A small, exposed β-sheet poses an awkward chemical problem: its aromatic rings need greasy company, while the charged loops around them are already comfortable in water. A binder has to cover the first without stranding the second. Our target is a cold shock protein of the CspA family from Aerococcus, and our binder is an antibody Fv.

The target sequence: MRQYYGIVDSYDEKKGFGFISLPDFPFEEDVFVHASAIQATGQEALIPEQAVRFSIVEGHSGPQAVNVQNDD

The starting design: VH: QVQLQQSGAEVKKPGSSVKVSCKASGGSFSDATISWVRQAPGQGLEWMGGIIVEYDFTNYAQKFQGRVTITADESTSTAYMELSSLRSEDTAVYYCAQEEEGSLALAYWGKGTLVTVSS VL: SYVLTQPPSASGTPGQRVAISCSGSNSNLGKYDVHWYQQLPGAAPKLLIYSDNKRASGVPDRFSGSNSGTSASLAISRLQSEDEADYYCAADDKSKGGPVFGGGTKVTVL

Co-folded model of the target and the binder:
Amino acid sequence: MRQYYGIVDSYDEKKGFGFISLPDFPFEEDVFVHASAIQATGQEALIPEQAVRFSIVEGHSGPQAVNVQNDD
Amino acid sequence: QVQLQQSGAEVKKPGSSVKVSCKASGGSFSDATISWVRQAPGQGLEWMGGIIVEYDFTNYAQKFQGRVTITADESTSTAYMELSSLRSEDTAVYYCAQEEEGSLALAYWGKGTLVTVSS
Amino acid sequence: SYVLTQPPSASGTPGQRVAISCSGSNSNLGKYDVHWYQQLPGAAPKLLIYSDNKRASGVPDRFSGSNSGTSASLAISRLQSEDEADYYCAADDKSKGGPVFGGGTKVTVL
Repeated sequence: MRQYYGIVDSYDEKKGFGFISLPDFPFEEDVFVHASAIQATGQEALIPEQAVRFSIVEGHSGPQAVNVQNDD
Repeated sequence: QVQLQQSGAEVKKPGSSVKVSCKASGGSFSDATISWVRQAPGQGLEWMGGIIVEYDFTNYAQKFQGRVTITADESTSTAYMELSSLRSEDTAVYYCAQEEEGSLALAYWGKGTLVTVSS
Repeated sequence: SYVLTQPPSASGTPGQRVAISCSGSNSNLGKYDVHWYQQLPGAAPKLLIYSDNKRASGVPDRFSGSNSGTSASLAISRLQSEDEADYYCAADDKSKGGPVFGGGTKVTVL
């Protein structure tokens, strides 16, 4: 799957979802991310302004992030 | 107050499908998270899946992955759960429930829909 | 997957205190919010306690909850005949998509 670089715009830890911006594609809408898409290696929540790598799948209401991990 | 009204009881044959409806009133349906929970006779509660209505995001318990489809229709404030390839062990009461804002607890419950699977 | 274990039954006489435990398949229950549901005979479940220790609207103060981090507990003080019901704990696991329910505890009032 193609990988994208993103910056976490918002994440609600209680509800378990948020949005990731695409700095390389500034005219594109933010990508929805659910807690279940976050790689399980130690981090269970995203933090605003965190850099991430992830893939995009088509959801019924638009793009959704999968395999989200910290960008190091 | 949120109220959830479910469709009526159904009798189904093995191998068929059932689609149960859950009409919400008294709140903002677009902001809702709706779960489906079933209970076989004499058994406990079992979460099947849920939908975040605003984002049309569904998640399913692994046990039901591939057999359950959850949808929502914002124009009628109604969630649906469809279970396919029915077996006798799918005989249960099927509940819809809505999360309370801020707590994630299932604060509002429908009365349940009995689905009986028999030949 | 994560499993919540409850005793299958508990009993008491009117006026007594009954406590129901809820333990996870590991010792890290403290990272989850724990909720408790009451199911009266023939009825839908009803939210009783949410976020470990907060009572839902209309729930009497003789119901209380706690989460020690390794186990959760529901206590019913001043037990009454109408408390005879099944009680379920649940923990939110957003990485799995939704709540995990305990197996339930039937409370009998003798």

Whether an edit helps binding, hurts it or changes nothing is decided by computation, and every structure here is likewise a model rather than a measurement. H: and L: mark the heavy and light chains, each numbered sequentially, and target residues carry no prefix.

At the start, CDR-H2 covers the target's aromatic strands: H:I52 lies against F17, H:Y55 against F17, F19 and F32, and H:F57 against F32 and H34. From CDR-H3, H:L104 rests on the loop residues K14 and K15, and in CDR-L1, L:K31 forms a salt bridge with E44. This design is our current lead.

## Trial 1: H:F57L and L:K31R

Against the current lead, H:F57L with L:K31R likely loses on binding. We have exchanged the ring on F32 and H34 for a branched aliphatic group, and given E44 a different cation. The variant has no reliable modelled pose, so we cannot read its contacts or yet say which edit is responsible.

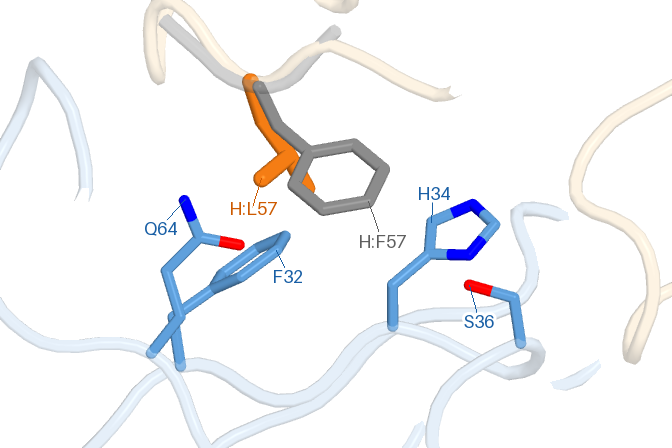
H:F57L near F32, H34, S36 and Q64, with the old side chain gray, the new one orange and target residues blue. Only one of the repeated predictions is pictured each time, with dashes for its possible hydrogen bonds; some don't hold up in repeat predictions, and the text doesn't count them.

## Trial 2: L:D52N

Once L:D52N is introduced, the predicted interaction persists essentially unaltered. Neither the acid nor the amide at this CDR-L2 position holds a steady contact with the target. Elsewhere H:L104 slips off K15, at no evident cost. We keep the current lead.

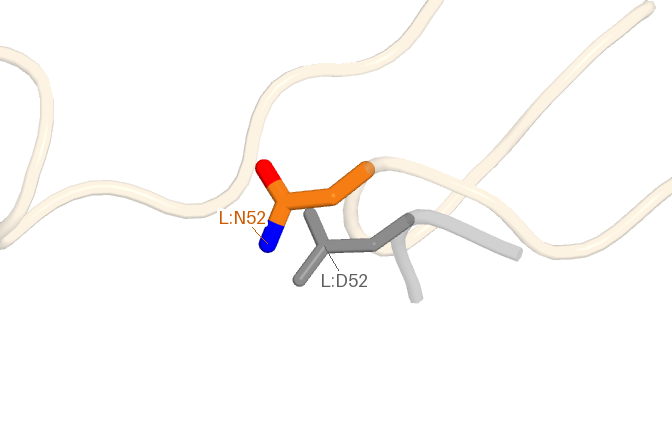
L:D52N, with no target residue close enough to draw.

## Trial 3: H:F57L

In terms of predicted binding, H:F57L alone is a step backward. Again no dependable pose emerges, so the leucine is enough to cause trouble. Leucine is hydrophobic too, but I would infer that F32 and H34 favor the broad, flat face of a ring.

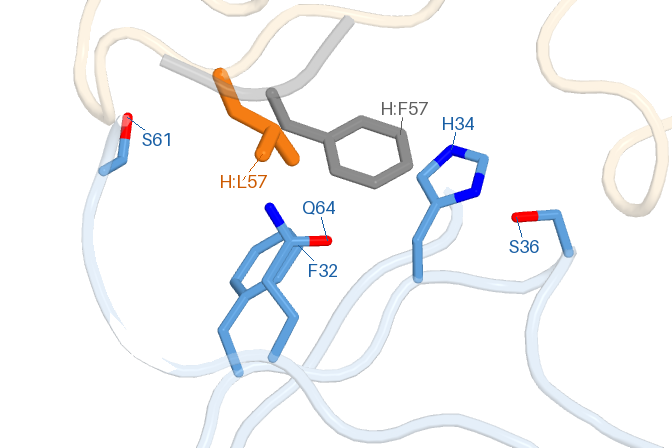
H:F57L near F32, H34, S36, S61 and Q64.

## Trial 4: H:Y55F and L:K31R

Binding under H:Y55F with L:K31R is predicted to be preserved. The phenylalanine covers F17, F19 and F32 as the tyrosine does, and the arginine keeps the salt bridge with E44. This suggests that the ring matters more than its hydroxyl, and that either cation will serve. Neither edit is carried forward.

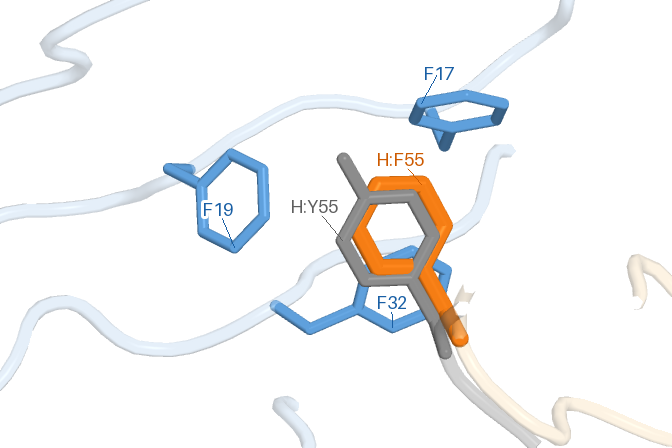
H:Y55F against F17, F19 and F32.

## Trial 5: L:K94L

Against the current lead, L:K94L likely wins on binding. The lysine, in CDR-L3, only grazes K14, K15, G16, H34, A35 and S36, whereas the leucine settles against G16. Now look at CDR-H3. H:L104 gives up K14, but H:E99 gains a salt bridge with K15, and H:E100 and H:S103 gain backbone hydrogen bonds to it.

Plausibly, removing a positive charge beside the target's lysines lets that loop nestle into the antibody. This variant becomes the current lead.

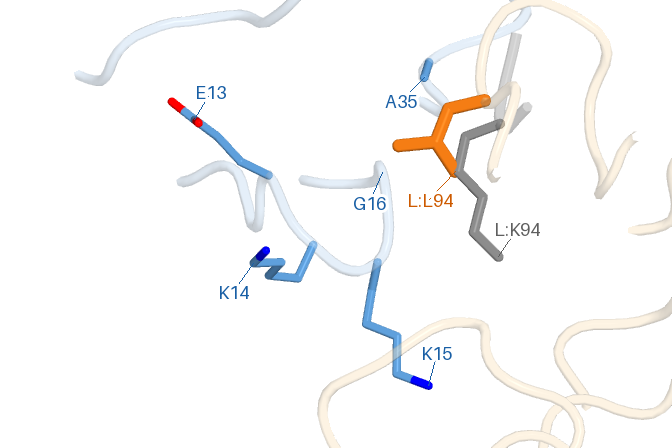
L:K94L beside E13, K14, K15, G16 and A35.

## Trial 6: H:F57M

Once H:F57M is introduced, the modelled interaction weakens sharply. The ring's packing on F32 and H34 gives way to a complex that cannot be placed with confidence. Methionine is long and pliable, yet it seems no substitute for a rigid aromatic surface. H:F57 stays.

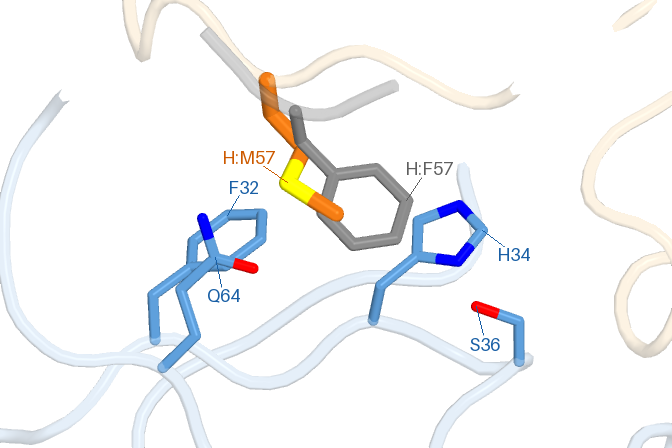
H:F57M near F32, H34, S36 and Q64.

## Trial 7: H:G102D

In terms of predicted binding, H:G102D is an improvement over the current lead. Glycine and aspartate alike merely brush K14 and K15 from CDR-H3, so the contacts do not explain it. A negative charge near these lysines might attract them at a distance, or the loop might stiffen usefully on losing a glycine. We carry the edit forward.

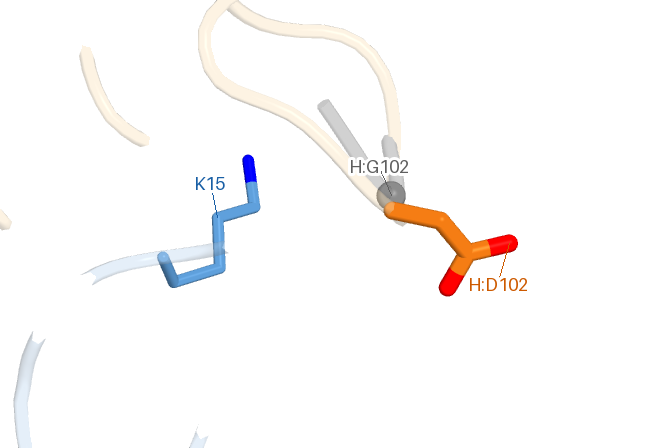
H:G102D near K15.

## Trial 8: L:P99A

Binding under L:P99A is predicted to be impaired. Neither residue makes lasting contact with the target, yet H:N59 loses a hydrogen bond to H34 and L:Y32 loses its packing on Q43, both present in the current lead. Proline restricts the backbone, so it may be holding CDR-L3 in a shape that supports its neighbors. We keep it.

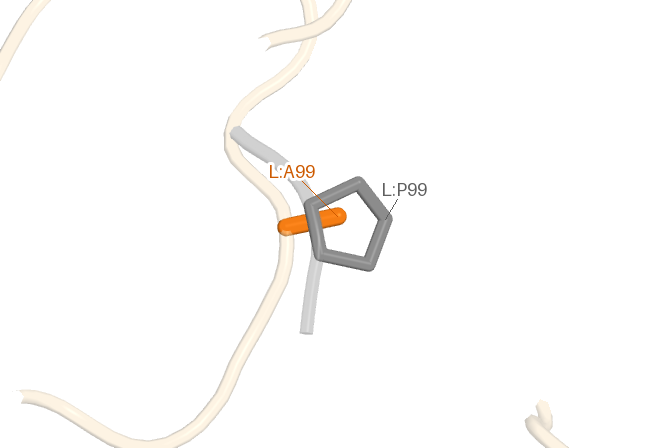
L:P99A, with no target residue near enough to be shown.

## Trial 9: H:Y55F and H:F57L

Against the current lead, H:Y55F with H:F57L likely loses on binding, and heavily. This time we can read the pose: H:F55 still covers F17, F19 and F32, and H:L57 reaches F32 and H34, but the hydrogen bond from H:N59 to H34 is gone. Earlier trials make the leucine the likelier cause, though this pair cannot separate the edits. Touching the same residues need not mean fitting them equally well.

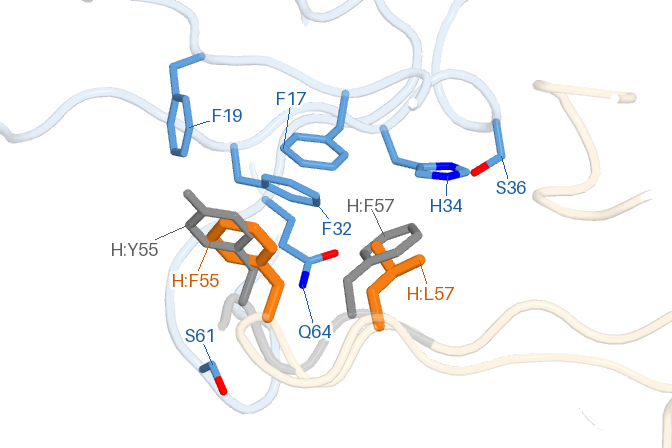
H:Y55F and H:F57L near F17, F19, F32, H34, S36, S61 and Q64.

## Trial 10: L:S95N

Once L:S95N is introduced, the computed interaction weakens. The serine in CDR-L3 only skims A35 and S36 on the target's short helix, while the asparagine makes a hydrogen bond to the backbone of A35. Meanwhile, H:N59 loses its bond to H34. Perhaps making the new bond nudges the interface out of register. The current lead stands.

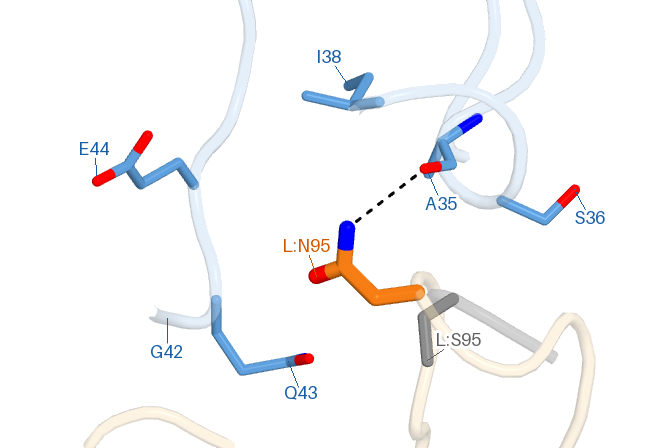
L:S95N near A35, S36, I38, G42, Q43 and E44.

## Trial 11: L:S95R and L:K96Q

In terms of predicted binding, L:S95R with L:K96Q is an improvement. Where serine hardly meets the helix, arginine reaches beyond it and hydrogen bonds to the backbone of I38. Its long chain and guanidinium donors are well suited to finding a distant carbonyl. L:96 has no steady target contact as lysine or as glutamine. The new bond is a tempting explanation, but the edits come together, and both enter the current lead.

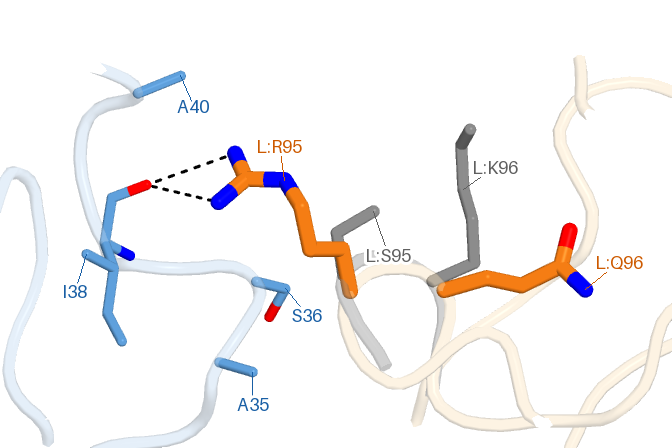
L:S95R and L:K96Q near A35, S36, I38 and A40.

## Trial 12: H:E99D and H:S103I

Binding under H:E99D with H:S103I is expected to be impaired. The shorter acid retains the salt bridge with K15, the isoleucine retains the backbone hydrogen bond to K15, and L:L94 even regains packing on G16 that has lapsed in the current lead. So the contacts offer no explanation. Reduced reach or added bulk could strain the fit around K15, but we cannot say which. Both edits are dropped.

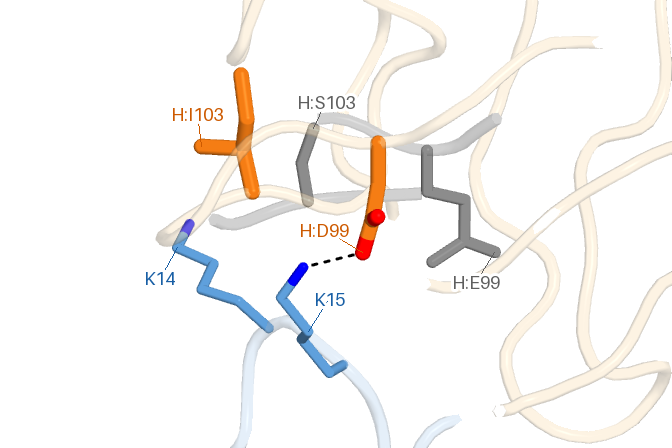
H:E99D and H:S103I beside K14 and K15.

## Trial 13: H:S103Q

Against the current lead, H:S103Q likely loses on binding by a wide margin. The backbone hydrogen bond to K15 survives, but over in CDR-H2, H:N59 lets go of H34. Polar glutamine and greasy isoleucine have now both appeared in losing variants, which hints that this position has room only for something small. The serine stays.

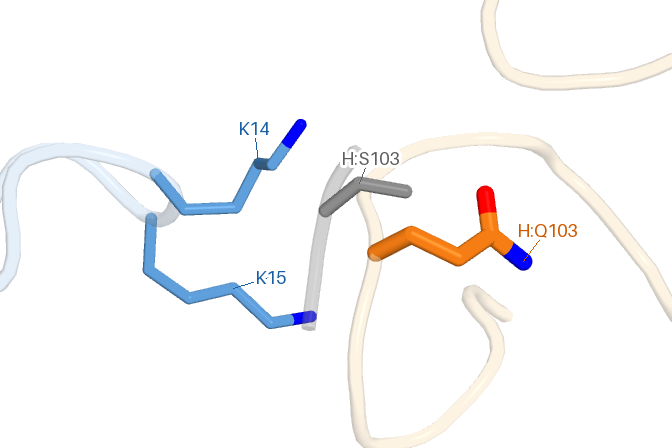
H:S103Q beside K14 and K15.

## Trial 14: L:R95L

Once L:R95L is introduced, the predicted interaction weakens. Leucine packs against A35, but its side chain cannot donate the hydrogen bond to the I38 backbone. Here the position changes alone, which supports a real contribution from the arginine. Recalling the asparagine, I would infer that reach and hydrogen bonding are needed together. We keep L:R95.

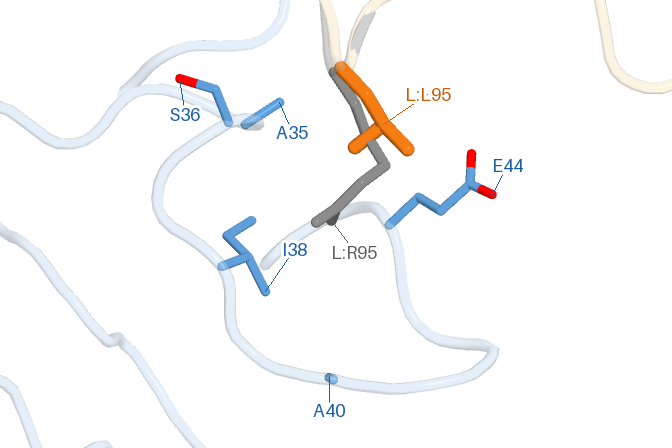
L:R95L near A35, S36, I38, A40 and E44.

## Trial 15: H:S103Q and L:K31N

In terms of predicted binding, H:S103Q with L:K31N is a long step backward. As before, the glutamine keeps the backbone bond to K15 while H:N59 loses H34, and L:L94 also picks up G16. L:K31 by now only grazes E44, and its replacement only grazes Q43. The glutamine alone already gives a large loss, so we learn little about L:K31N. Neither edit is kept.

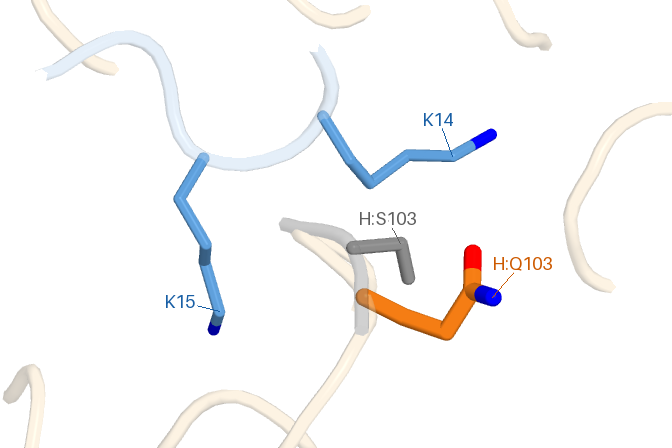
H:S103Q near K14 and K15.

## Trial 16: H:F57I and H:N59D

Binding under H:F57I with H:N59D is predicted to be severely impaired. In the current lead, the ring lies against F32, H34 and Q64, and the amide hydrogen bonds to H34. The variant yields no trustworthy pose. Removing the ring fits our earlier losses, but putting a charge beside H34 could also contribute. We retain the current lead.

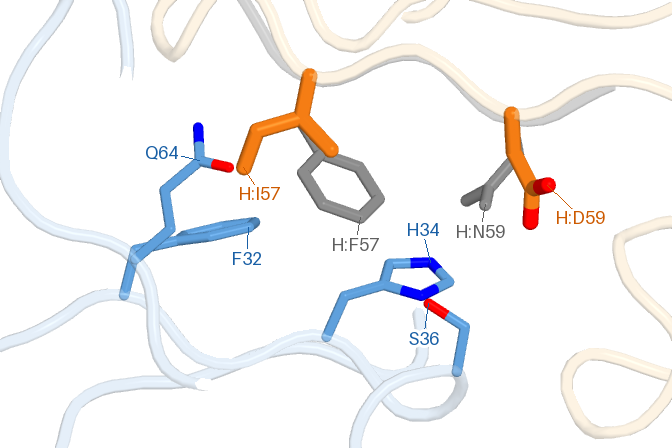
H:F57I and H:N59D, laid onto the earlier design's pose, near F32, H34, S36 and Q64.

## What this target wants

The best design is the one from trial 11, carrying H:G102D, L:K94L, L:S95R and L:K96Q. It is predicted to bind far better than the start, and its interface is modelled with confidence.

Its sequence: VH: QVQLQQSGAEVKKPGSSVKVSCKASGGSFSDATISWVRQAPGQGLEWMGGIIVEYDFTNYAQKFQGRVTITADESTSTAYMELSSLRSEDTAVYYCAQEEEDSLALAYWGKGTLVTVSS VL: SYVLTQPPSASGTPGQRVAISCSGSNSNLGKYDVHWYQQLPGAAPKLLIYSDNKRASGVPDRFSGSNSGTSASLAISRLQSEDEADYYCAADDLRQGGPVFGGGTKVTVL

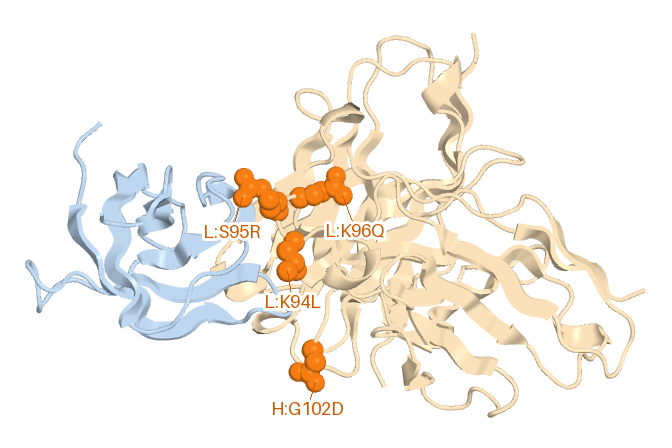
The final complex, with the target pale blue, the binder pale orange and the side chains that differ from the start as orange spheres.

On the target's sheet, the predictions favor aromatic cover from CDR-H2. They favor phenylalanine at H:57, against F32, H34 and Q64, and a ring at H:55, against F17, F19 and F32, where the hydroxyl seems optional. H:I52 on F17 and H:D56 on H60 complete the patch. The amide of H:N59 bonds to H34, and the loss of that bond accompanies several predicted setbacks.

Around the lysine loop, the predictions favor acids and a close fit. K15 takes a salt bridge from H:E99, backbone hydrogen bonds from H:E100 and H:S103, and hydrophobic packing from H:L104 and L:L94. L:D33 pairs with K14, and aspartate is preferred to glycine at H:102. Beyond the helix, they favor a long donor, L:R95, reaching the backbone of I38.

They disfavor aliphatic replacements for H:F57, a larger side chain at H:103, lysine at L:94, asparagine or leucine at L:95, and alanine in place of L:P99. Throughout, a new contact is no guarantee of better predicted binding, so we should always ask what happens to the rest of the interface.